Exploring a minibinder against gluconokinase

The target is bacterial gluconokinase: MIVIVCGVSGTGKSTIGKMLADALALPFYDADDFHPKANVQKMQSGKPLNDEDRQPWLLDLATQLANWERKEGAVLACSALKAAYRETLAAKCASPIEWIILHGSKALLTERLGARKDHFFEPKLLESQLNTLELPDNVSVVDIQPPPEDIVQSIVARLTNS

The starting binder is: QLPAYAQYLRYLFRKIARARTRAEFRYYQRSFLRVMRKRKGSEKEAEAQALIDALEAAKRSGSGGGFRISSSDYRALRKEFLRLLQ

In silico complex, binder last:
């Protein structure tokens, strides 16, 4: 089983992803750990990545996801805001990816990002991510208003209902 | 209400019982045993392995050679599974 936990900054992708991986007894990965050095340097300089920068990174992740699927499975935290990015990530897996799109109101995300002690909050970055986000038409969207434990419970209930 | 891992174990047990090929069966078996070991320890994992072996034997003895389990065998083995969750 491959699960990808998506969403903009402040949705709790890494927190929910780690808790979900623990519940499923799967390894957890963060897509940001897979960036090529050039992308890391560009982001550290404060410059945003473009789609040309993302393509090698998404293709490497697609290869990793297929490898993890053949082994034991995985939970991956990845923003994956555009449908085209999600298509690239899924391209090499044999089975459908379990997409979890963490989503909340701009007000809730602004409150959560503004409360973080270890990060500088930039409202324009949140707005850019929300404008980039292409929500799928399916039931992959998960509301982040509940506590993390209840969010994980609801995700597992969705993954196990059939 | 069941914990998230127990809900997942119930799902995995159902997928193993409904598996139509040995490859599908072993795929879900690996996940089932991994979760059992992590949450219940190696002694419970050994009991879970015995349950999975009984499930495989019941599926192999199904009529038509289709790798399928009867409703009565499924209910009996599901009761044993539910005891392991306690």
């Amino acid at each position: 089983m491959i699960v990808i936990v998506c969403g903009v900054s402040g949705t709790g992708k890494s927190t929910i992803g780690k808790m979900l991986a623990d519940a499923l007894a799967l390894p957890f990965y963060d897509a940001d750990d897979f960036h090529p050095k050039a992308n890391v340097q560009k982001m550290q300089s404060g410059k945003p990545l473009n789609d040309e920068d993302r393509q090698p990174w998404l293709l490497d992740l697609a290869t990793q996801l297929a490898n993890w699927e053949r082994k034991e499975g995985a939970v991956l935290a990845c923003s994956a805001l555009k449908a085209a990015y999600r298509e690239t990530l899924a391209a090499k897996c044999a089975s459908p990816i379990e997409w979890i799109i963490l989503h909340g109101s701009k007000a809730l995300l602004t409150e959560r990002l503004g409360a973080r002690k270890d990060h500088f909050f930039e409202p324009k970055l949140l707005e850019s991510q929300l404008n980039t986000l292409e929500l799928p038409d399916n039931v992959s969207v998960v509301d982040i208003q509940p506590p993390p434990e209840d969010i994980v419970q609801s995700i597992v209930a969705r993954l196990t209902n059939s | 209400q069941l914990p998230a891992y127990a809900q997942y174990l119930r799902y995995l047990f159902r997928k193993i019982a409904r598996a139509r090929t040995r490859a599908e069966f072993r795929y879900y078996q690996r996940s089932f045993l991994r979760v059992m070991r992590k949450r219940k320890g190696s002694e419970k994992e050994a009991e879970a392995q015995a349950l999975i072996d009984a499930l495989e034997a019941a599926k192999r003895s199904g009529s038509g050679g289709g790798f399928r389990i009867s409703s009565s065998d499924y209910r009996a083995l599901r009761k044993e599974f539910l005891r392991l969750l306690q």

Every structure and outcome here is a computer prediction, with nothing measured in a laboratory.

What happens with the swap R14->N in the binder's first helix?

Result: Predicted affinity is about level with that of the template, meaning the best design so far, which remains the starting binder. R14 hydrogen bonds to the backbone of target T160 and S162, while asparagine makes no lasting contact, so those bonds appear dispensable.

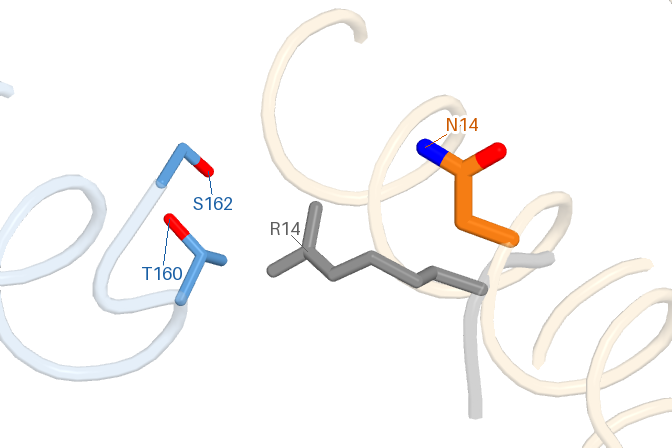
R14->N beside target T160 and S162, with the old side chain gray, the new one orange and target residues blue. Here and below, any dashes link polar atoms that lie close in one sampled model; the text follows the consensus of the predictions, so the two can differ.

How does Y5->L, earlier in that helix, fare?

Result: It is a predicted loss, and Y5 stays. The tyrosine only grazes target A23, yet the leucine mutant cannot be placed reliably on the target. So light a contact does not explain the loss.

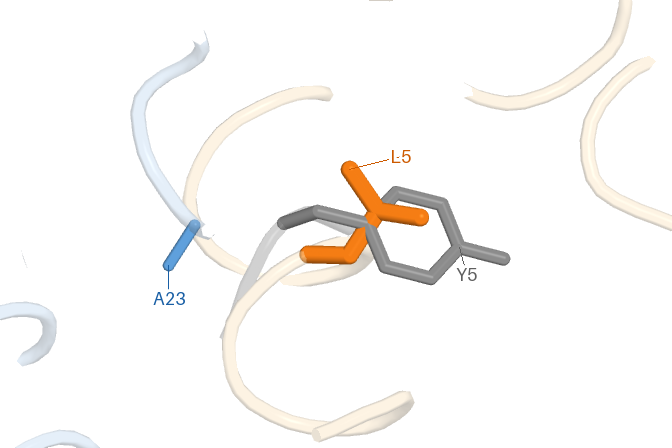
Y5->L near target A23.

What does Y27->K do in the binder's second helix?

Result: The swap is expected to enhance affinity, and this mutant becomes the template. Tyrosine hydrogen bonds to the backbone of target M1, whereas lysine finds no regular partner. The contacts leave the gain unexplained.

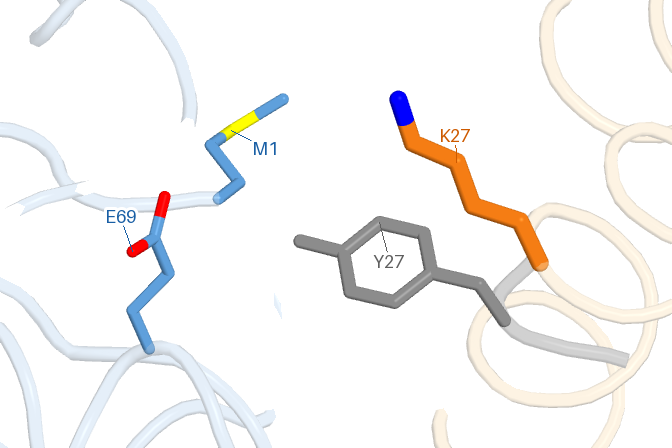
Y27->K with target M1 and E69.

Does G62->S, in a binder loop, make a difference?

Result: The prediction hardly moves, so the template keeps G62. Neither glycine nor serine engages the target consistently.

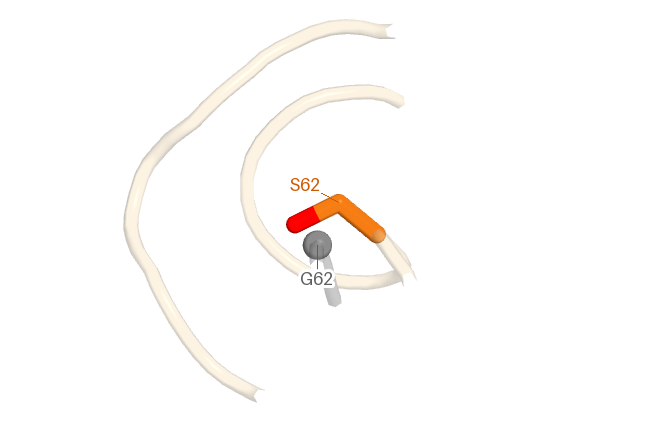
G62->S, with no target residue close enough to draw.

What follows from Y11->Q in the first helix?

Result: This swap is expected to reduce affinity and is dropped. Tyrosine rests against target T160, and glutamine keeps that contact while adding a hydrogen bond to it. Elsewhere, binder Y8 gains contact with target V156, binder K15 meets target T160, and binder R34 bonds to the backbone of target L24, but binder A4 loses target V156. The aromatic ring or the A4 contact may be worth more than these additions.

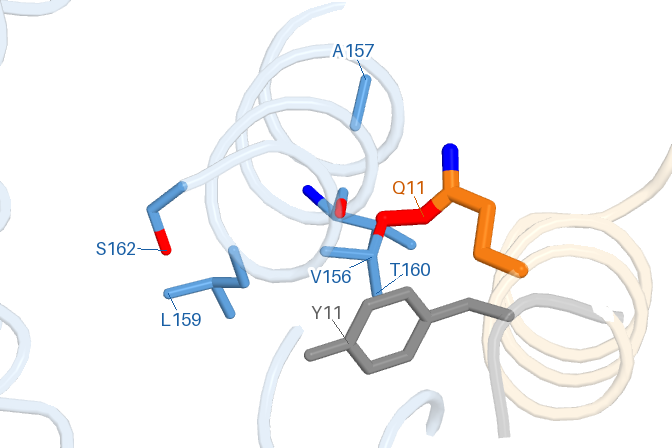
Y11->Q with target V156, A157, L159, T160 and S162.

And Q7->L, one helical turn earlier?

Result: A predicted gain brings L7 into the template alongside K27. Glutamine lies against target V156 and hydrogen bonds to the backbone of target A157, while leucine packs against target Q153 instead. Leucine may suit the nonpolar stretch of that side chain, and it costs less to remove from water than an amide does.

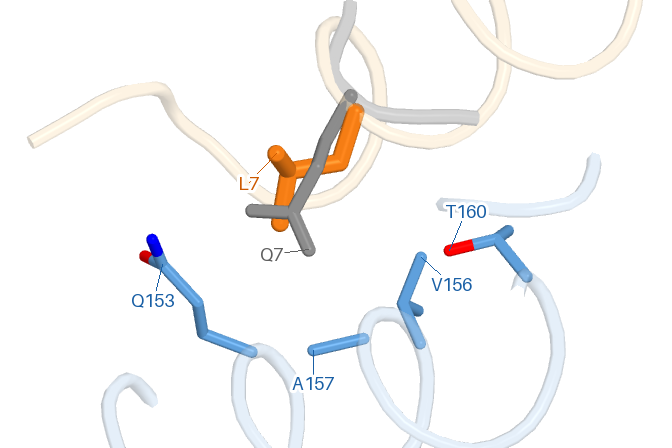
Q7->L with target Q153, V156, A157 and T160.

How does the second helix respond to K38->G?

Result: Predicted affinity falls, and K38 is retained. Lysine lies against target D22 and A25 and forms a salt bridge with D22. Glycine has no side chain to reach either residue, which probably explains the loss, though its flexibility may also weaken the helix.

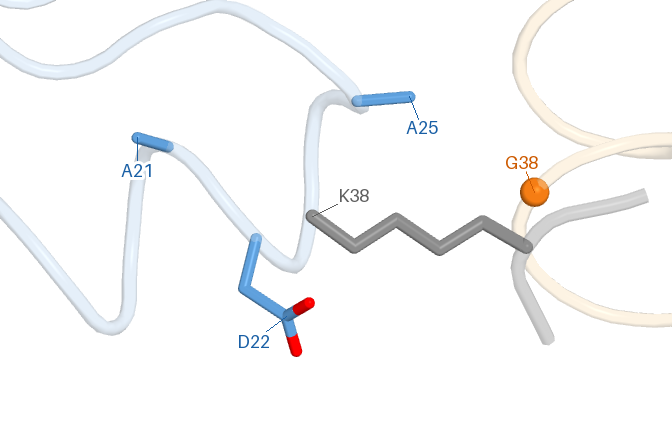
K38->G with target A21, D22 and A25.

What about the neighboring swap, R39->H?

Result: The predicted gain is large, and H39 joins L7 and K27 in the template. Both side chains pack against target D22, but arginine's salt bridge gives way to a hydrogen bond from histidine to the D22 backbone. The compact ring may fit this spot better than a long, flexible, charged chain.

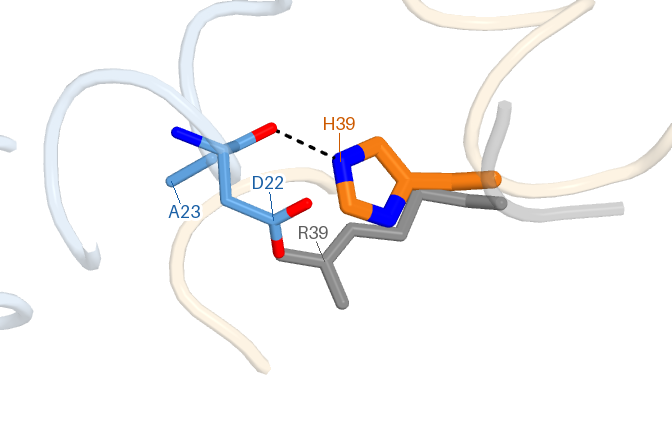
R39->H beside target D22 and A23.

What comes of A4->I, near the start of the first helix?

Result: The mutant shows a predicted loss, so alanine stays. A4 touches target V156, and isoleucine extends this to target A23, V152 and Q153. However, the backbone of binder L2 loses its hydrogen bond to target Q153, suggesting that the added bulk disturbs how this end of the binder sits.

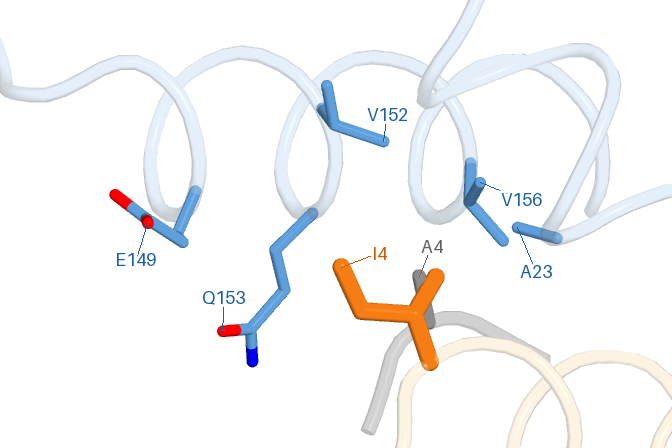
A4->I with target A23, E149, V152, Q153 and V156.

Does R10->L, in the same helix, change anything?

Result: Expected affinity is much the same, and R10 remains. Neither side chain holds a contact with the target, so leucine's nonpolar surface apparently goes unused.

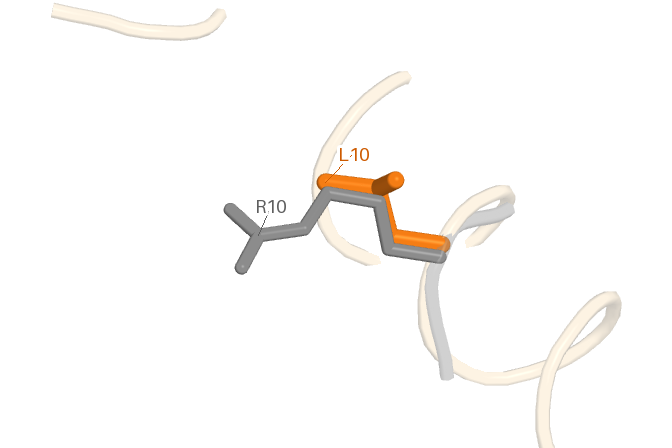
R10->L, with no target residue within drawing range.

How does the first helix take Y8->L?

Result: A large predicted loss leaves the template as it is. Tyrosine packs against target L24 and T160, whereas the leucine mutant has no dependable modelled position on the target. A shorter, branched side chain probably cannot replace the ring's reach and flat face.

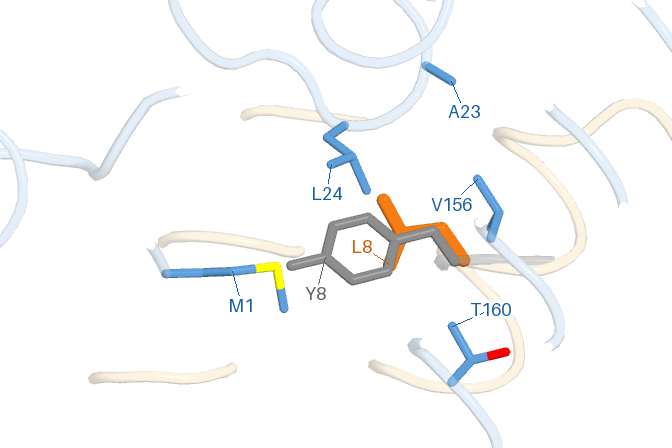
Y8->L with target M1, A23, L24, V156 and T160.

What is the effect of Y28->F in the second helix?

Result: The swap is predicted to be neutral and is not kept. With or without its hydroxyl, the ring makes no persistent contact with the target.

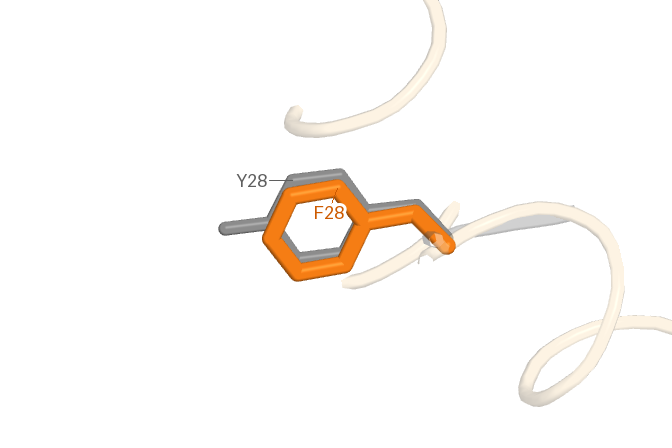
Y28->F, with no target residue near enough to show.

What if the same swap is made in the first helix, as Y8->F?

Result: Predicted affinity holds roughly steady, and the template keeps Y8. Phenylalanine still meets target L24, although the contact with target T160 lapses. Set beside the leucine mutant, this suggests that the aromatic ring matters much more than the hydroxyl.

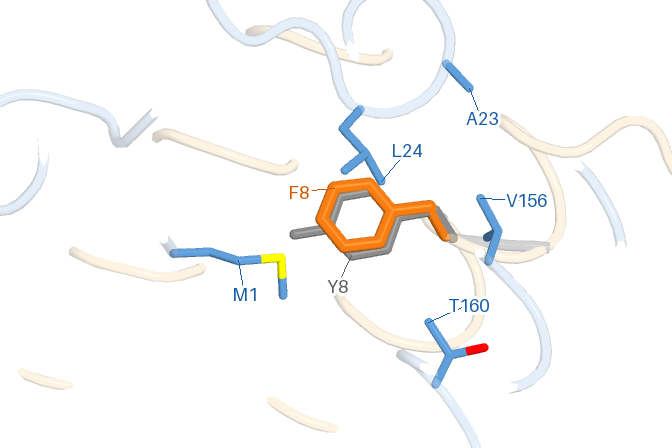
Y8->F with target M1, A23, L24, V156 and T160.

Where does V35->R, in the second helix, lead?

Result: It is expected to reduce affinity sharply, so V35 stays. Valine sits against target A25, but with arginine the arrangement of the complex becomes uncertain. A long, charged side chain is likely a poor match for a close, nonpolar contact.

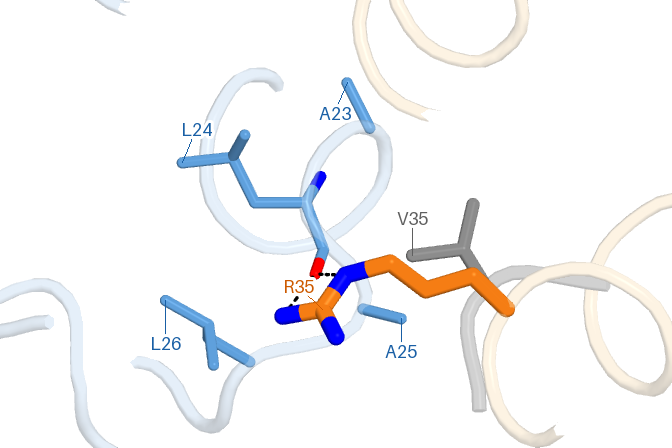
V35->R with target A23, L24, A25 and L26.

Does L2->M matter in the binder's opening loop?

Result: There is little predicted change, and L2 is retained. Both residues hydrogen bond to target Q153 through their own backbone, which may be why either side chain serves.

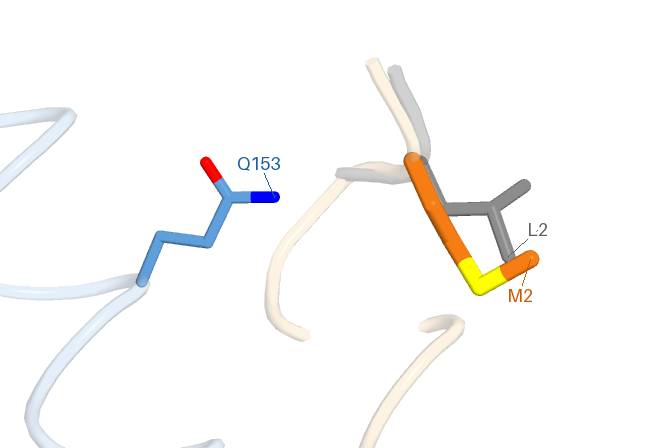
L2->M beside target Q153.

How does K38->Y compare with the template?

Result: The two are about equal in predicted affinity, so lysine stays. Tyrosine preserves the packing against target D22 and A25 and replaces the salt bridge with a hydrogen bond to D22. Meanwhile, binder R34 gains a bond to the backbone of target L24 and stops packing against target A25. Together with the glycine mutant, this suggests that position 38 needs reach and a polar group, with charge optional.

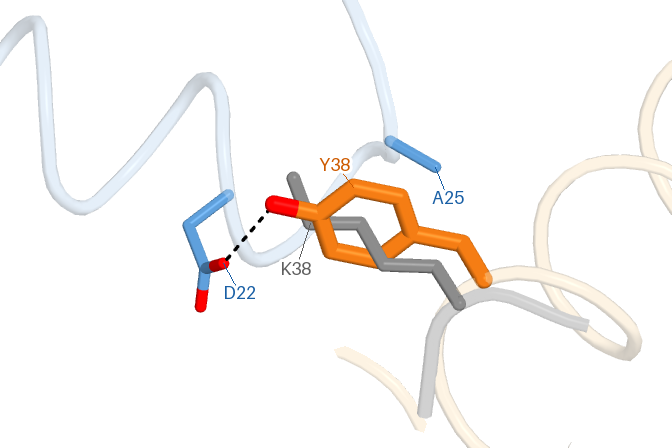
K38->Y with target D22 and A25.

What does I52->A do in the binder's third helix?

Result: The prediction is essentially unchanged, and the swap is left out. Neither isoleucine nor alanine has a stable contact with the target.

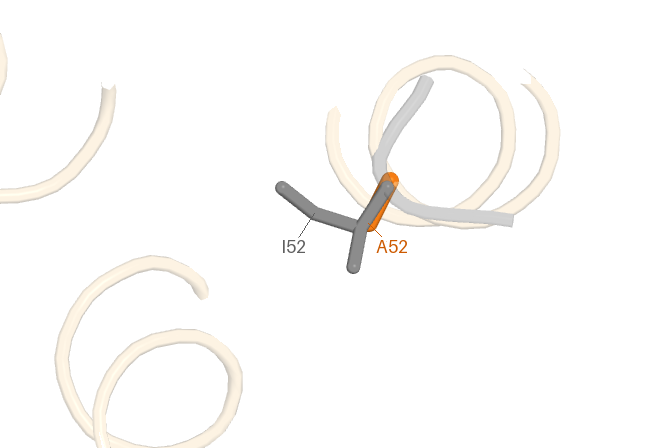
I52->A, with no target residue close enough to appear.

The best design overall carries Q7->L, Y27->K and R39->H, giving a confidently modelled interface and a large predicted gain over the start. Its sequence is: QLPAYALYLRYLFRKIARARTRAEFRKYQRSFLRVMRKHKGSEKEAEAQALIDALEAAKRSGSGGGFRISSSDYRALRKEFLRLLQ

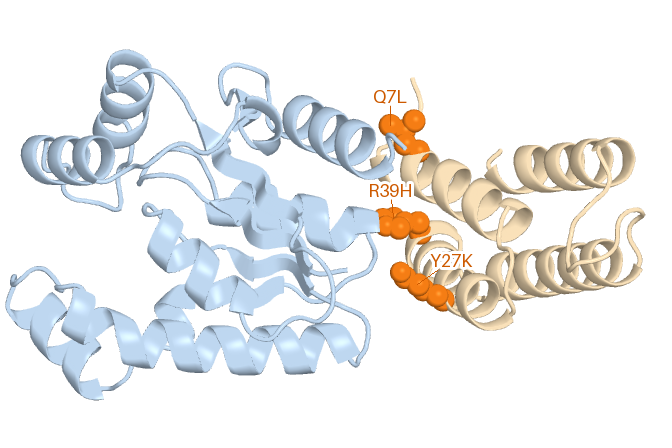
The whole final complex, with the target pale blue, the binder pale orange and the changed side chains L7, K27 and H39 as orange spheres.

The predictions favor a binder that covers two patches of this target, D22 to A25 and the helix face bearing Q153, V156 and T160. In the binder's first helix, they favor a small alanine at position 4 against target V156, leucine at 7 against target Q153, an aromatic ring at 8 against target L24, and tyrosines at 5 and 11 against target A23 and T160, respectively. Binder position 2 bonds through its backbone and accepts leucine or methionine.

In the second helix, they favor a compact, nonpolar valine at 35 against target A25, a long side chain at 38 that can pack against and bond to target D22, and histidine at 39 for the D22 backbone. Binder R34 also contacts target A25 and E72, though no swap tests it, and lysine is preferred to tyrosine at 27 for reasons that remain unclear.

The swaps to avoid, on these predictions, are bulky isoleucine at binder position 4, leucine at 5 or 8, glutamine at 11, arginine at 35 and glycine at 38. Those tried at 10, 14, 28, 52 and 62 matter little. Extra contacts alone do not ensure a predicted gain, and how well each side chain fits its spot appears to count for more.